Student: Which surface of the target does this minibinder cover?

Tutor: It lies across the beta sheet of small ribosomal subunit protein bS6 from Campylobacter jejuni, reaching an adjoining loop and a helix near the C-terminus. All structures and binding effects here are computed, not measured, and may be mistaken.

Student: The target sequence is: MKHYEVLFILKPTLTEEEVNTKLEFVKEVLTKNSAEIETVVPMGTRKLAYKIKKYERGTYFVIYFKAPTNLIAELERVLRITEEVIRFLIVKYENKKEIAAWEKLSHGIKQSKKEIKPLDAPEIQ

The 66-residue binder, our first working design, is: GPPESEDDRAERLAVREQWRNLSKDVRETAGKKFIKRQVAMGILTLEEAKQMVALVLEELEEEDAQ

The predicted pose of the binder on its target:
């Protein structure tokens, strides 16, 4: 299992429901291929420094995950063919300093976020 | 420096919160990764990404000193 993050930008024209559907789709690709999702960081809709596929804005997410290396080709393939994804980047954390930072970032983000409870309020946190 | 957009301010505040409980060394590593990622993704220019990281690190250093 190696340490990764994936950043992806969705078209800004998607509804909230469409965004959630695509986020869950990406998460399912990861979990079906033996990835362990550590943290999902929604970054909201914001302006881009440069146009991407005619869009000046995008809705982007960061997912920290651990996965077997052979997953990465499948994740890239799926993101490349997903129309709603206008850009993505998969980053591998390889050396000891980077992996230590990955561990602290993924766990620290979970702890430092304002607690946003699901509507059904599960007790496991 | 140049005026910060609403989107950049929102991201800076989110990043500051995400890094608050990290050590200085981890924050510096996170900053280098952030700059590379945001520039490669087209979200920020290099100058914007550097400026944002510098400000976040300064603000957290001030908070830690209090």
């Amino acid at each position: 299992m190696k340490h990764y993050e994936v950043l992806f930008i969705l078209k800004p024209t998607l509804t909230e429901e469409e965004v959630n559907t695509k986020l869950e789709f990406v998460k399912e690709v990861l979990t079906k291929n033996s990835a362990e999702i550590e943290t999902v960081v929604p970054m909201g809709t914001r302006k881009l420094a440069y146009k991407i596929k005619k869009y000046e804005r995008g809705t982007y997410f960061v997912i920290y995950f651990k996965a077997p290396t052979n997953l990465i080709a499948e994740l890239e393939r799926v993101l490349r063919i997903t129309e709603e994804v206008i850009r993505f980047l998969i980053v591998k954390y390889e050396n000891k300093k980077e992996i230590a930072a990955w561990e602290k970032l993924s766990h620290g983000i979970k702890q430092s976020k304002k607690e946003i409870k699901p509507l059904d309020a599960p007790e496991i946190q | 420096g140049p005026p910060e957009s609403e989107d950049d301010r929102a991201e800076r505040l989110a990043v500051r919160e995400q890094w608050r409980n990290l050590s200085k060394d981890v924050r510096e590593t996170a900053g280098k990764k952030f700059i590379k990622r945001q520039v490669a993704m087209g979200i920020l220019t290099l100058e914007e990404a550097k400026q944002m990281v510098a400000l976040v690190l300064e603000e957290l250093e001030e908070e830690d000193a209090q």

What does the binder mutation K33→L do?

Tutor: It is expected to leave affinity about the same. Leucine, in the binder's second helix, keeps the contact with target Y93 but loses the salt bridge to E98. Binder R37 gains a hydrogen bond to that tyrosine, which may compensate. We keep lysine.

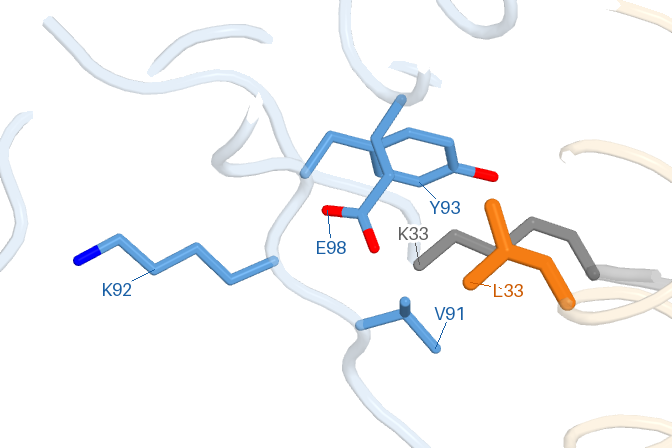
K33→L is shown near target Y93 and E98, with the old side chain gray, the new one orange and target residues blue. Here and below, any dashes link polar atoms that lie close in one sampled model; the description keeps to bonds found in a majority of the models.

Student: What about L22→W/Q38→W?

Tutor: That pair is expected to reduce affinity greatly. Binder L22, in the loop between the helices, normally rests against target K104 and L105, while binder Q38 hydrogen-bonds to target Y60. The variant cannot be placed reliably, so crowding by the tryptophans is only a guess.

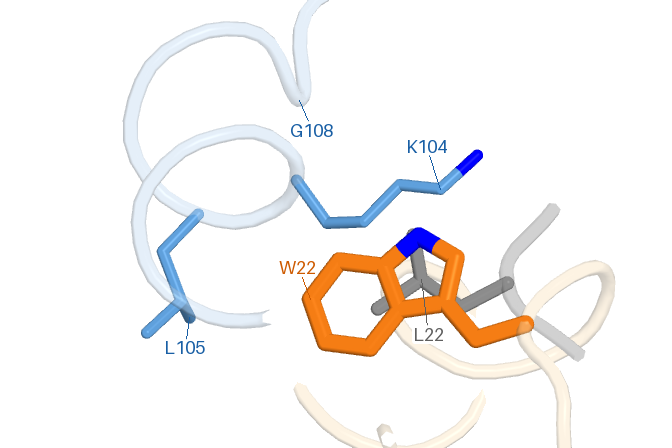
L22→W is shown beside target K104, L105 and G108.

Student: And Q38→L alone?

Tutor: Again, a large reduction in affinity is expected, with no dependable bound structure. Leucine cannot replace the amide's hydrogen bond to target Y60, which suggests this spot prefers a polar group.

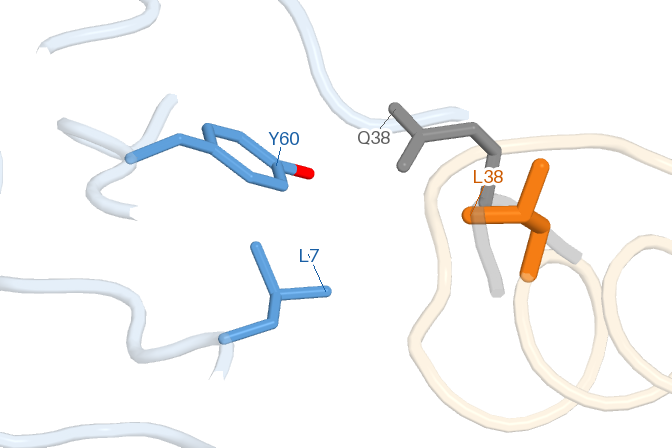
Q38→L is shown with target L7 and Y60.

Student: How does D8→N/K33→L fare?

Tutor: Predicted affinity hardly moves, so the working design stands. In the binder's first helix, N8 replaces a salt bridge to target R46 with a hydrogen bond, while L33 touches target E98 without pairing charges. Neither salt bridge seems essential.

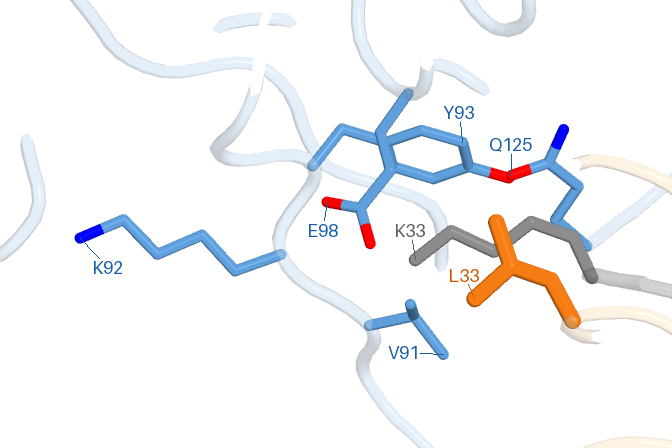
K33→L appears with target Y93, E98 and Q125.

Student: What happens with D7→E/R37→N?

Tutor: Affinity is expected to stay similar, and neither mutation is kept. Binder E7 preserves the links to target R57 and the K47 backbone. Binder N37 gives up a salt bridge to target E5 but lies against L7 and L89. Binder Q38 also loses its hydrogen bond, so that bond alone may not explain the Q38→L result.

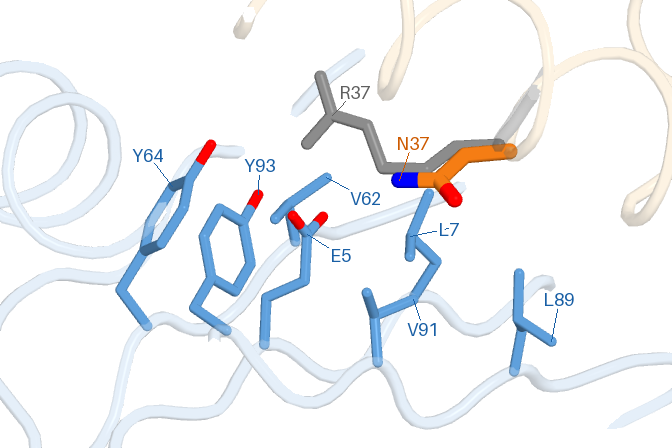
R37→N is drawn among target E5, L7 and L89.

Student: And E11→L?

Tutor: No real change in affinity is expected, so glutamate stays. Leucine loses the salt bridge to target R46 and the hydrogen bond to Y60, and only grazes M43. New hydrogen bonds from binder E17 and Q18 to target S112 and Y64 may offset that.

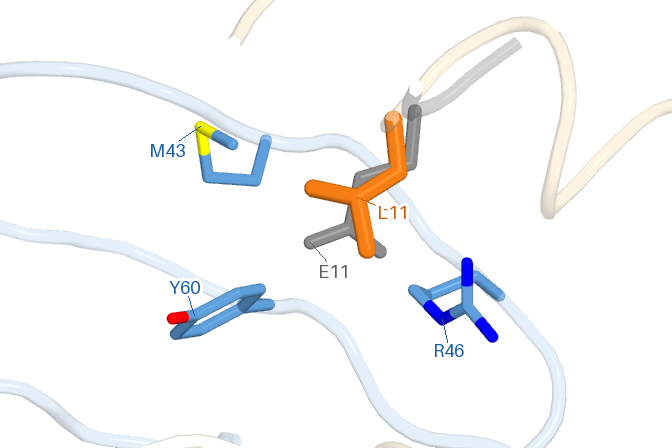
E11→L is shown with target M43, R46 and Y60.

Student: What does N21→P/V26→E do?

Tutor: It is expected to enhance affinity, and becomes the working design. Binder E26 keeps valine's contacts with target A101 and K104, reaches A100, and forms a salt bridge with K104. In the binder's loop, N21 only brushed target S112, whereas the P21 backbone hydrogen-bonds to that same lysine. Binder Q18 also engages target Y64 and L105. Charge pairing and a stiffer loop could both help, but their shares cannot be separated.

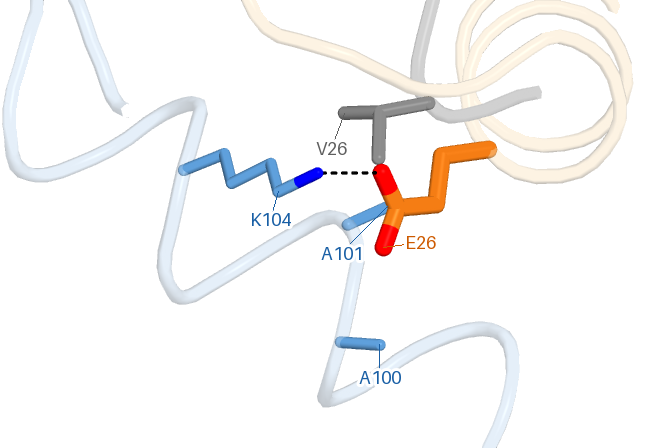
V26→E is shown beside target A100, A101 and K104.

Student: From there, what about M41→V/L44→F?

Tutor: Expected affinity is about level, and the pair is not adopted. Binder V41 retains methionine's contacts with target L7, I9, R87 and L89, but loses F8, F88 and the backbone hydrogen bond to R87. Binder F44 settles against target R46, which leucine hardly reached, perhaps making up the difference.

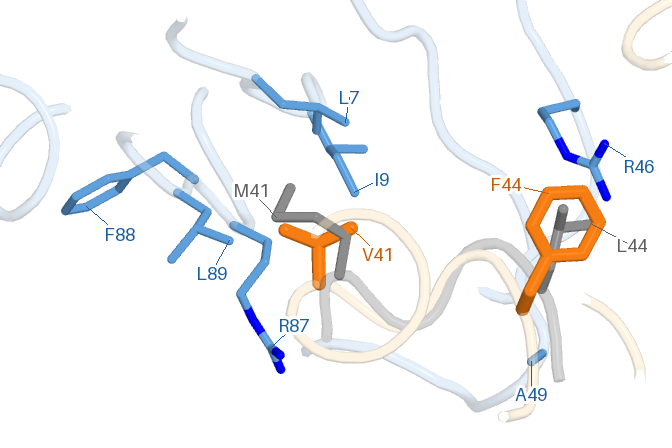
M41→V/L44→F appears with target L7, I9, R46, R87 and L89.

Student: And A40→W/M41→L/T45→M?

Tutor: This variant is expected to reduce affinity sharply. Binder W40 adds contact with target L89, and binder M45 with target A49. However, binder L41 loses target F8 and the hydrogen bond to R87, and binder E11 leaves target M43. Valine gave up similar contacts at position 41 without such a penalty, so the contacts do not clearly explain the drop.

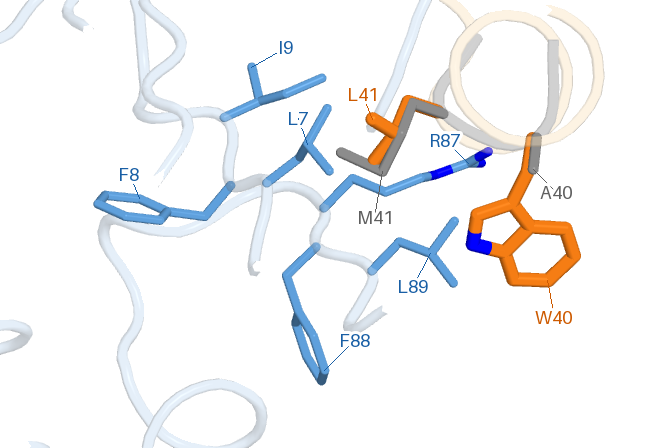
A40→W/M41→L is drawn with target L7, F8, I9, R87, F88 and L89.

Student: How about L22→W/E28→Q?

Tutor: Affinity is expected to be much reduced. Binder W22 still meets target K104 and L105, but binder P21, Q18 and D7 lose polar links to target K104, Y64 and R57, respectively. Binder position 28 has no lasting contact either way. The bulky ring may shift the binder, which fits both variants containing it, though neither isolates it.

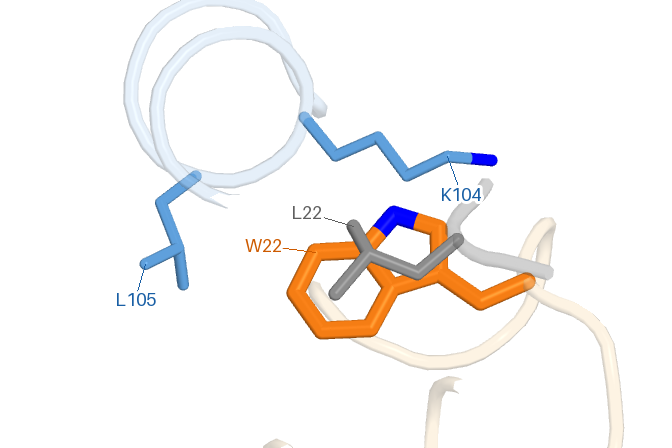
L22→W is shown against target K104 and L105.

Student: What comes of E11→Y/A40→E/M41→F?

Tutor: A steep reduction in affinity is expected, and no trustworthy complex emerges. The mutations remove binder E11's salt bridge to target R46, add a charge where the binder's backbone meets target R87, and replace flexible M41 with a rigid ring over the sheet. Any of these might be responsible.

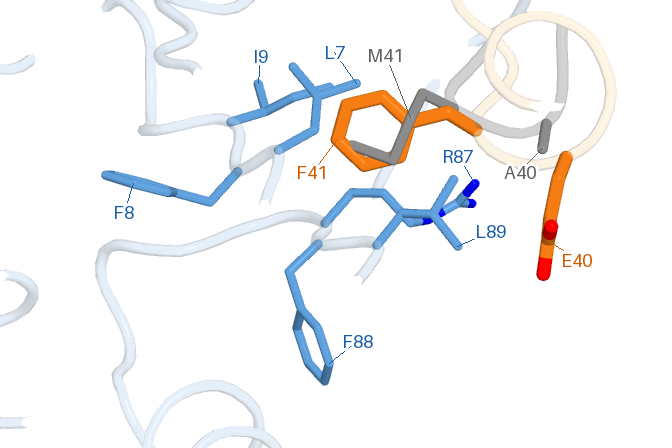
A40→E/M41→F appears near target L7, I9, R87 and L89.

Student: And D7→E by itself?

Tutor: It is expected to reduce affinity. Like aspartate, glutamate touches target R46, hydrogen-bonds to the K47 backbone and pairs with R57, so the local contacts offer no explanation. Farther off, binder K33 loses its hydrogen bond to the target K92 backbone, possibly because the longer side chain nudges the whole binder.

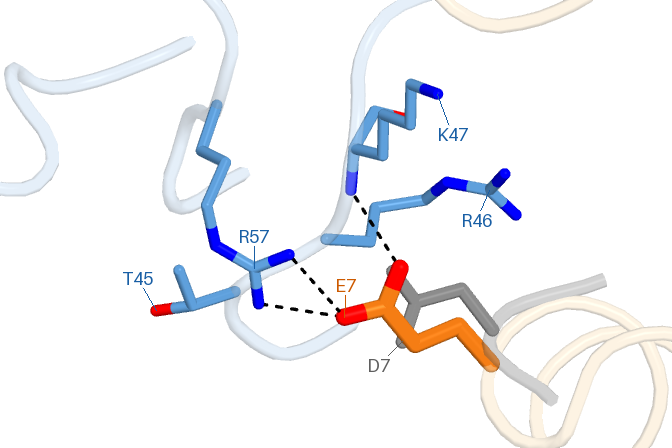
D7→E is shown with target R46, K47 and R57.

Student: What about D7→F/K33→W/R37→I?

Tutor: Together they are expected to reduce affinity greatly, leaving the binding geometry uncertain. Hydrophobic side chains replace the partners of target R57, E98 and E5. Losing those salt bridges at once may be too costly, or the rings may not fit.

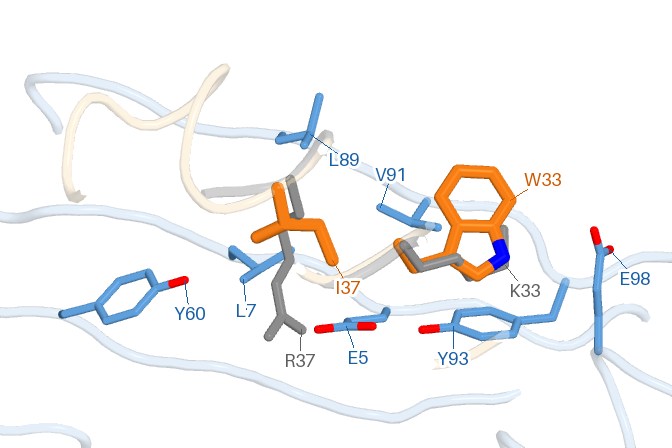
K33→W/R37→I is drawn near target E5, L7, Y93 and E98.

Student: And R37→N by itself?

Tutor: This mutation is expected to enhance affinity slightly, and joins the working design. Asparagine keeps contact with target L89 while giving up L7 and the salt bridge to E5. Those losses do not explain a gain, although a small neutral side chain may sit more easily on the sheet. Earlier, D7→E may have masked the benefit.

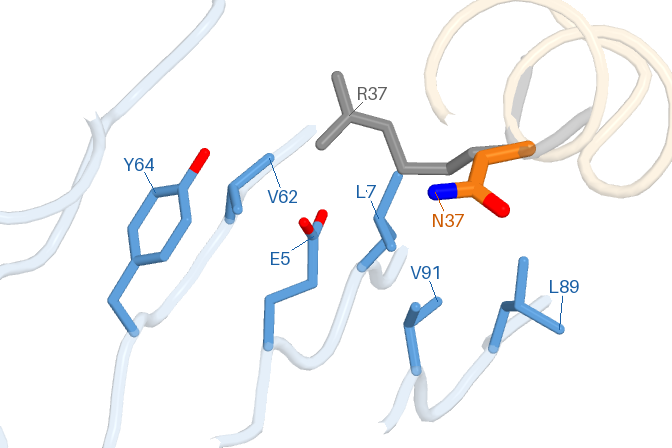
R37→N appears with target E5, L7 and L89.

Student: What does Q18→M/W19→Y do?

Tutor: Affinity is expected to hold steady, so the working design is unchanged. Binder M18 exchanges glutamine's hydrogen bonds for packing among target V41, Y64, L105 and I109, apparently an even trade. Binder Y19 touches target L105, as tryptophan did.

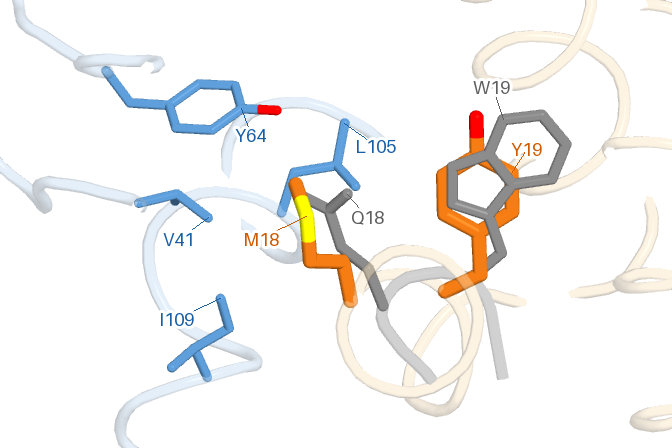
Q18→M/W19→Y is shown with target V41, Y64, L105 and I109.

Student: How does E26→F fare?

Tutor: It is expected to reduce affinity severely, with no reliable placement on the target. Phenylalanine cannot form the salt bridge to target K104. Yet the starting valine lacked it too, so the ring's bulk against the target helix probably matters as well.

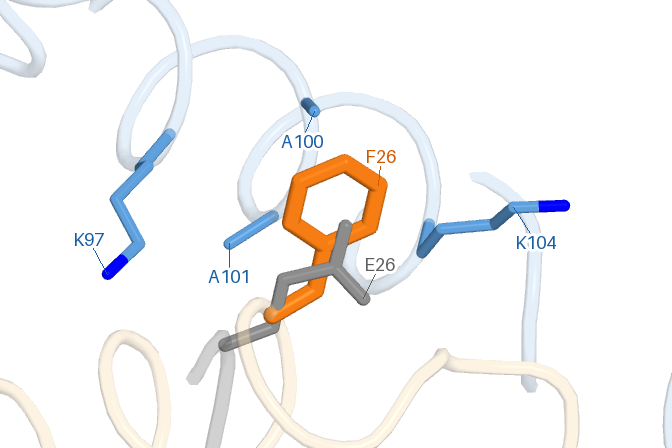
E26→F is drawn beside target K97, A100, A101 and K104.

Student: And A14→K/Q18→M/W19→Y?

Tutor: A slight enhancement of affinity is expected, and all three are carried forward. Binder A14 scarcely reached target M43, whereas lysine lies along it and hydrogen-bonds to the backbone of target P42 and M43. Binder M18 and Y19 pack as in the earlier pair. Since that pair was neutral, K14 probably supplies the gain, at least alongside them.

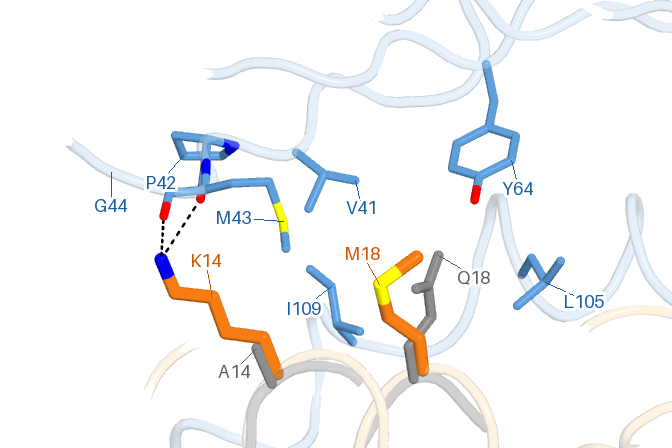
A14→K/Q18→M appears with target V41, P42, M43, Y64, L105 and I109.

Student: What about M18→A/A40→F?

Tutor: Little change in affinity is expected, and the variant is set aside. Binder A18 keeps target I109 but loses V41, Y64 and L105. Binder F40 retains the backbone hydrogen bond to target R87 and adds contact with L89, so packing gained there may balance packing lost.

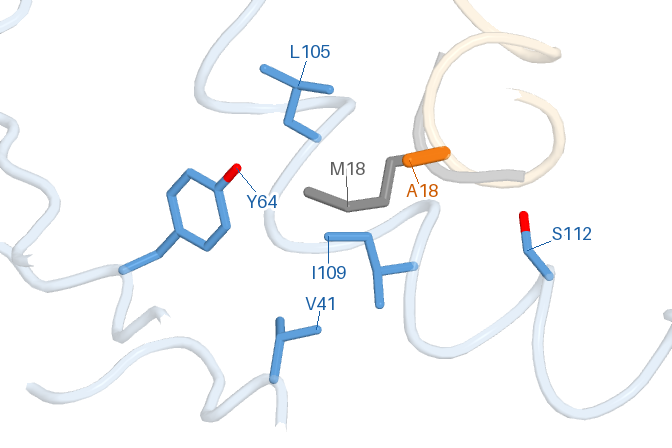
M18→A is shown with target V41, Y64, L105 and I109.

Student: Which design comes out best overall?

Tutor: The one carrying A14→K/Q18→M/W19→Y/N21→P/V26→E/R37→N. These mutations together are expected to enhance affinity greatly over the start, and the interface is modelled with confidence.

Its sequence is: GPPESEDDRAERLKVREMYRPLSKDERETAGKKFIKNQVAMGILTLEEAKQMVALVLEELEEEDAQ

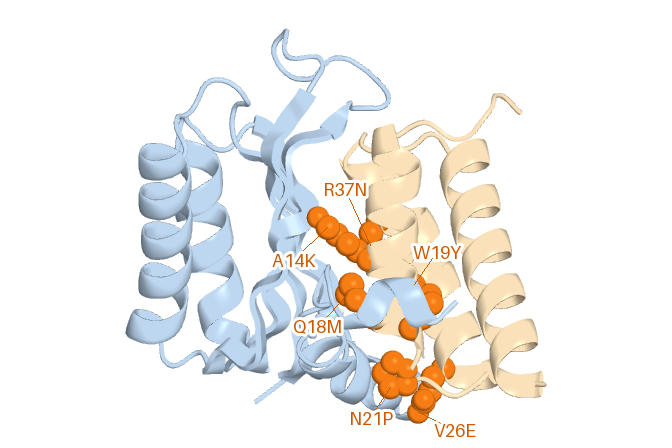
The final complex is shown with the target pale blue, the binder pale orange and side chains that differ from the start as orange spheres.

Student: So what does this target want from a binder?

Tutor: The predictions favor hydrophobic packing framed by polar links. On the sheet, binder M41 and I43 cover the patch around target I9, polar Q38 meets target Y60, and small, neutral N37 is slightly preferred to arginine. The backbones of binder G42 and I43 pair with target A49.

Along the target helix, they favor leucine at binder position 22, with P21 and acidic E26 both engaging target K104. In the binder's first helix, acidic D7, D8 and E11 face target R46 and R57, with aspartate preferred at 7, while long, polar K14 reaches the target backbone. Binder positions 8, 11, 18, 19 and 33 appear more forgiving.

They argue against leucine at 38, phenylalanine at 26 and probably tryptophan at 22, and against making 7, 33 and 37 hydrophobic together. Added hydrophobic bulk is no dependable route to higher predicted affinity here.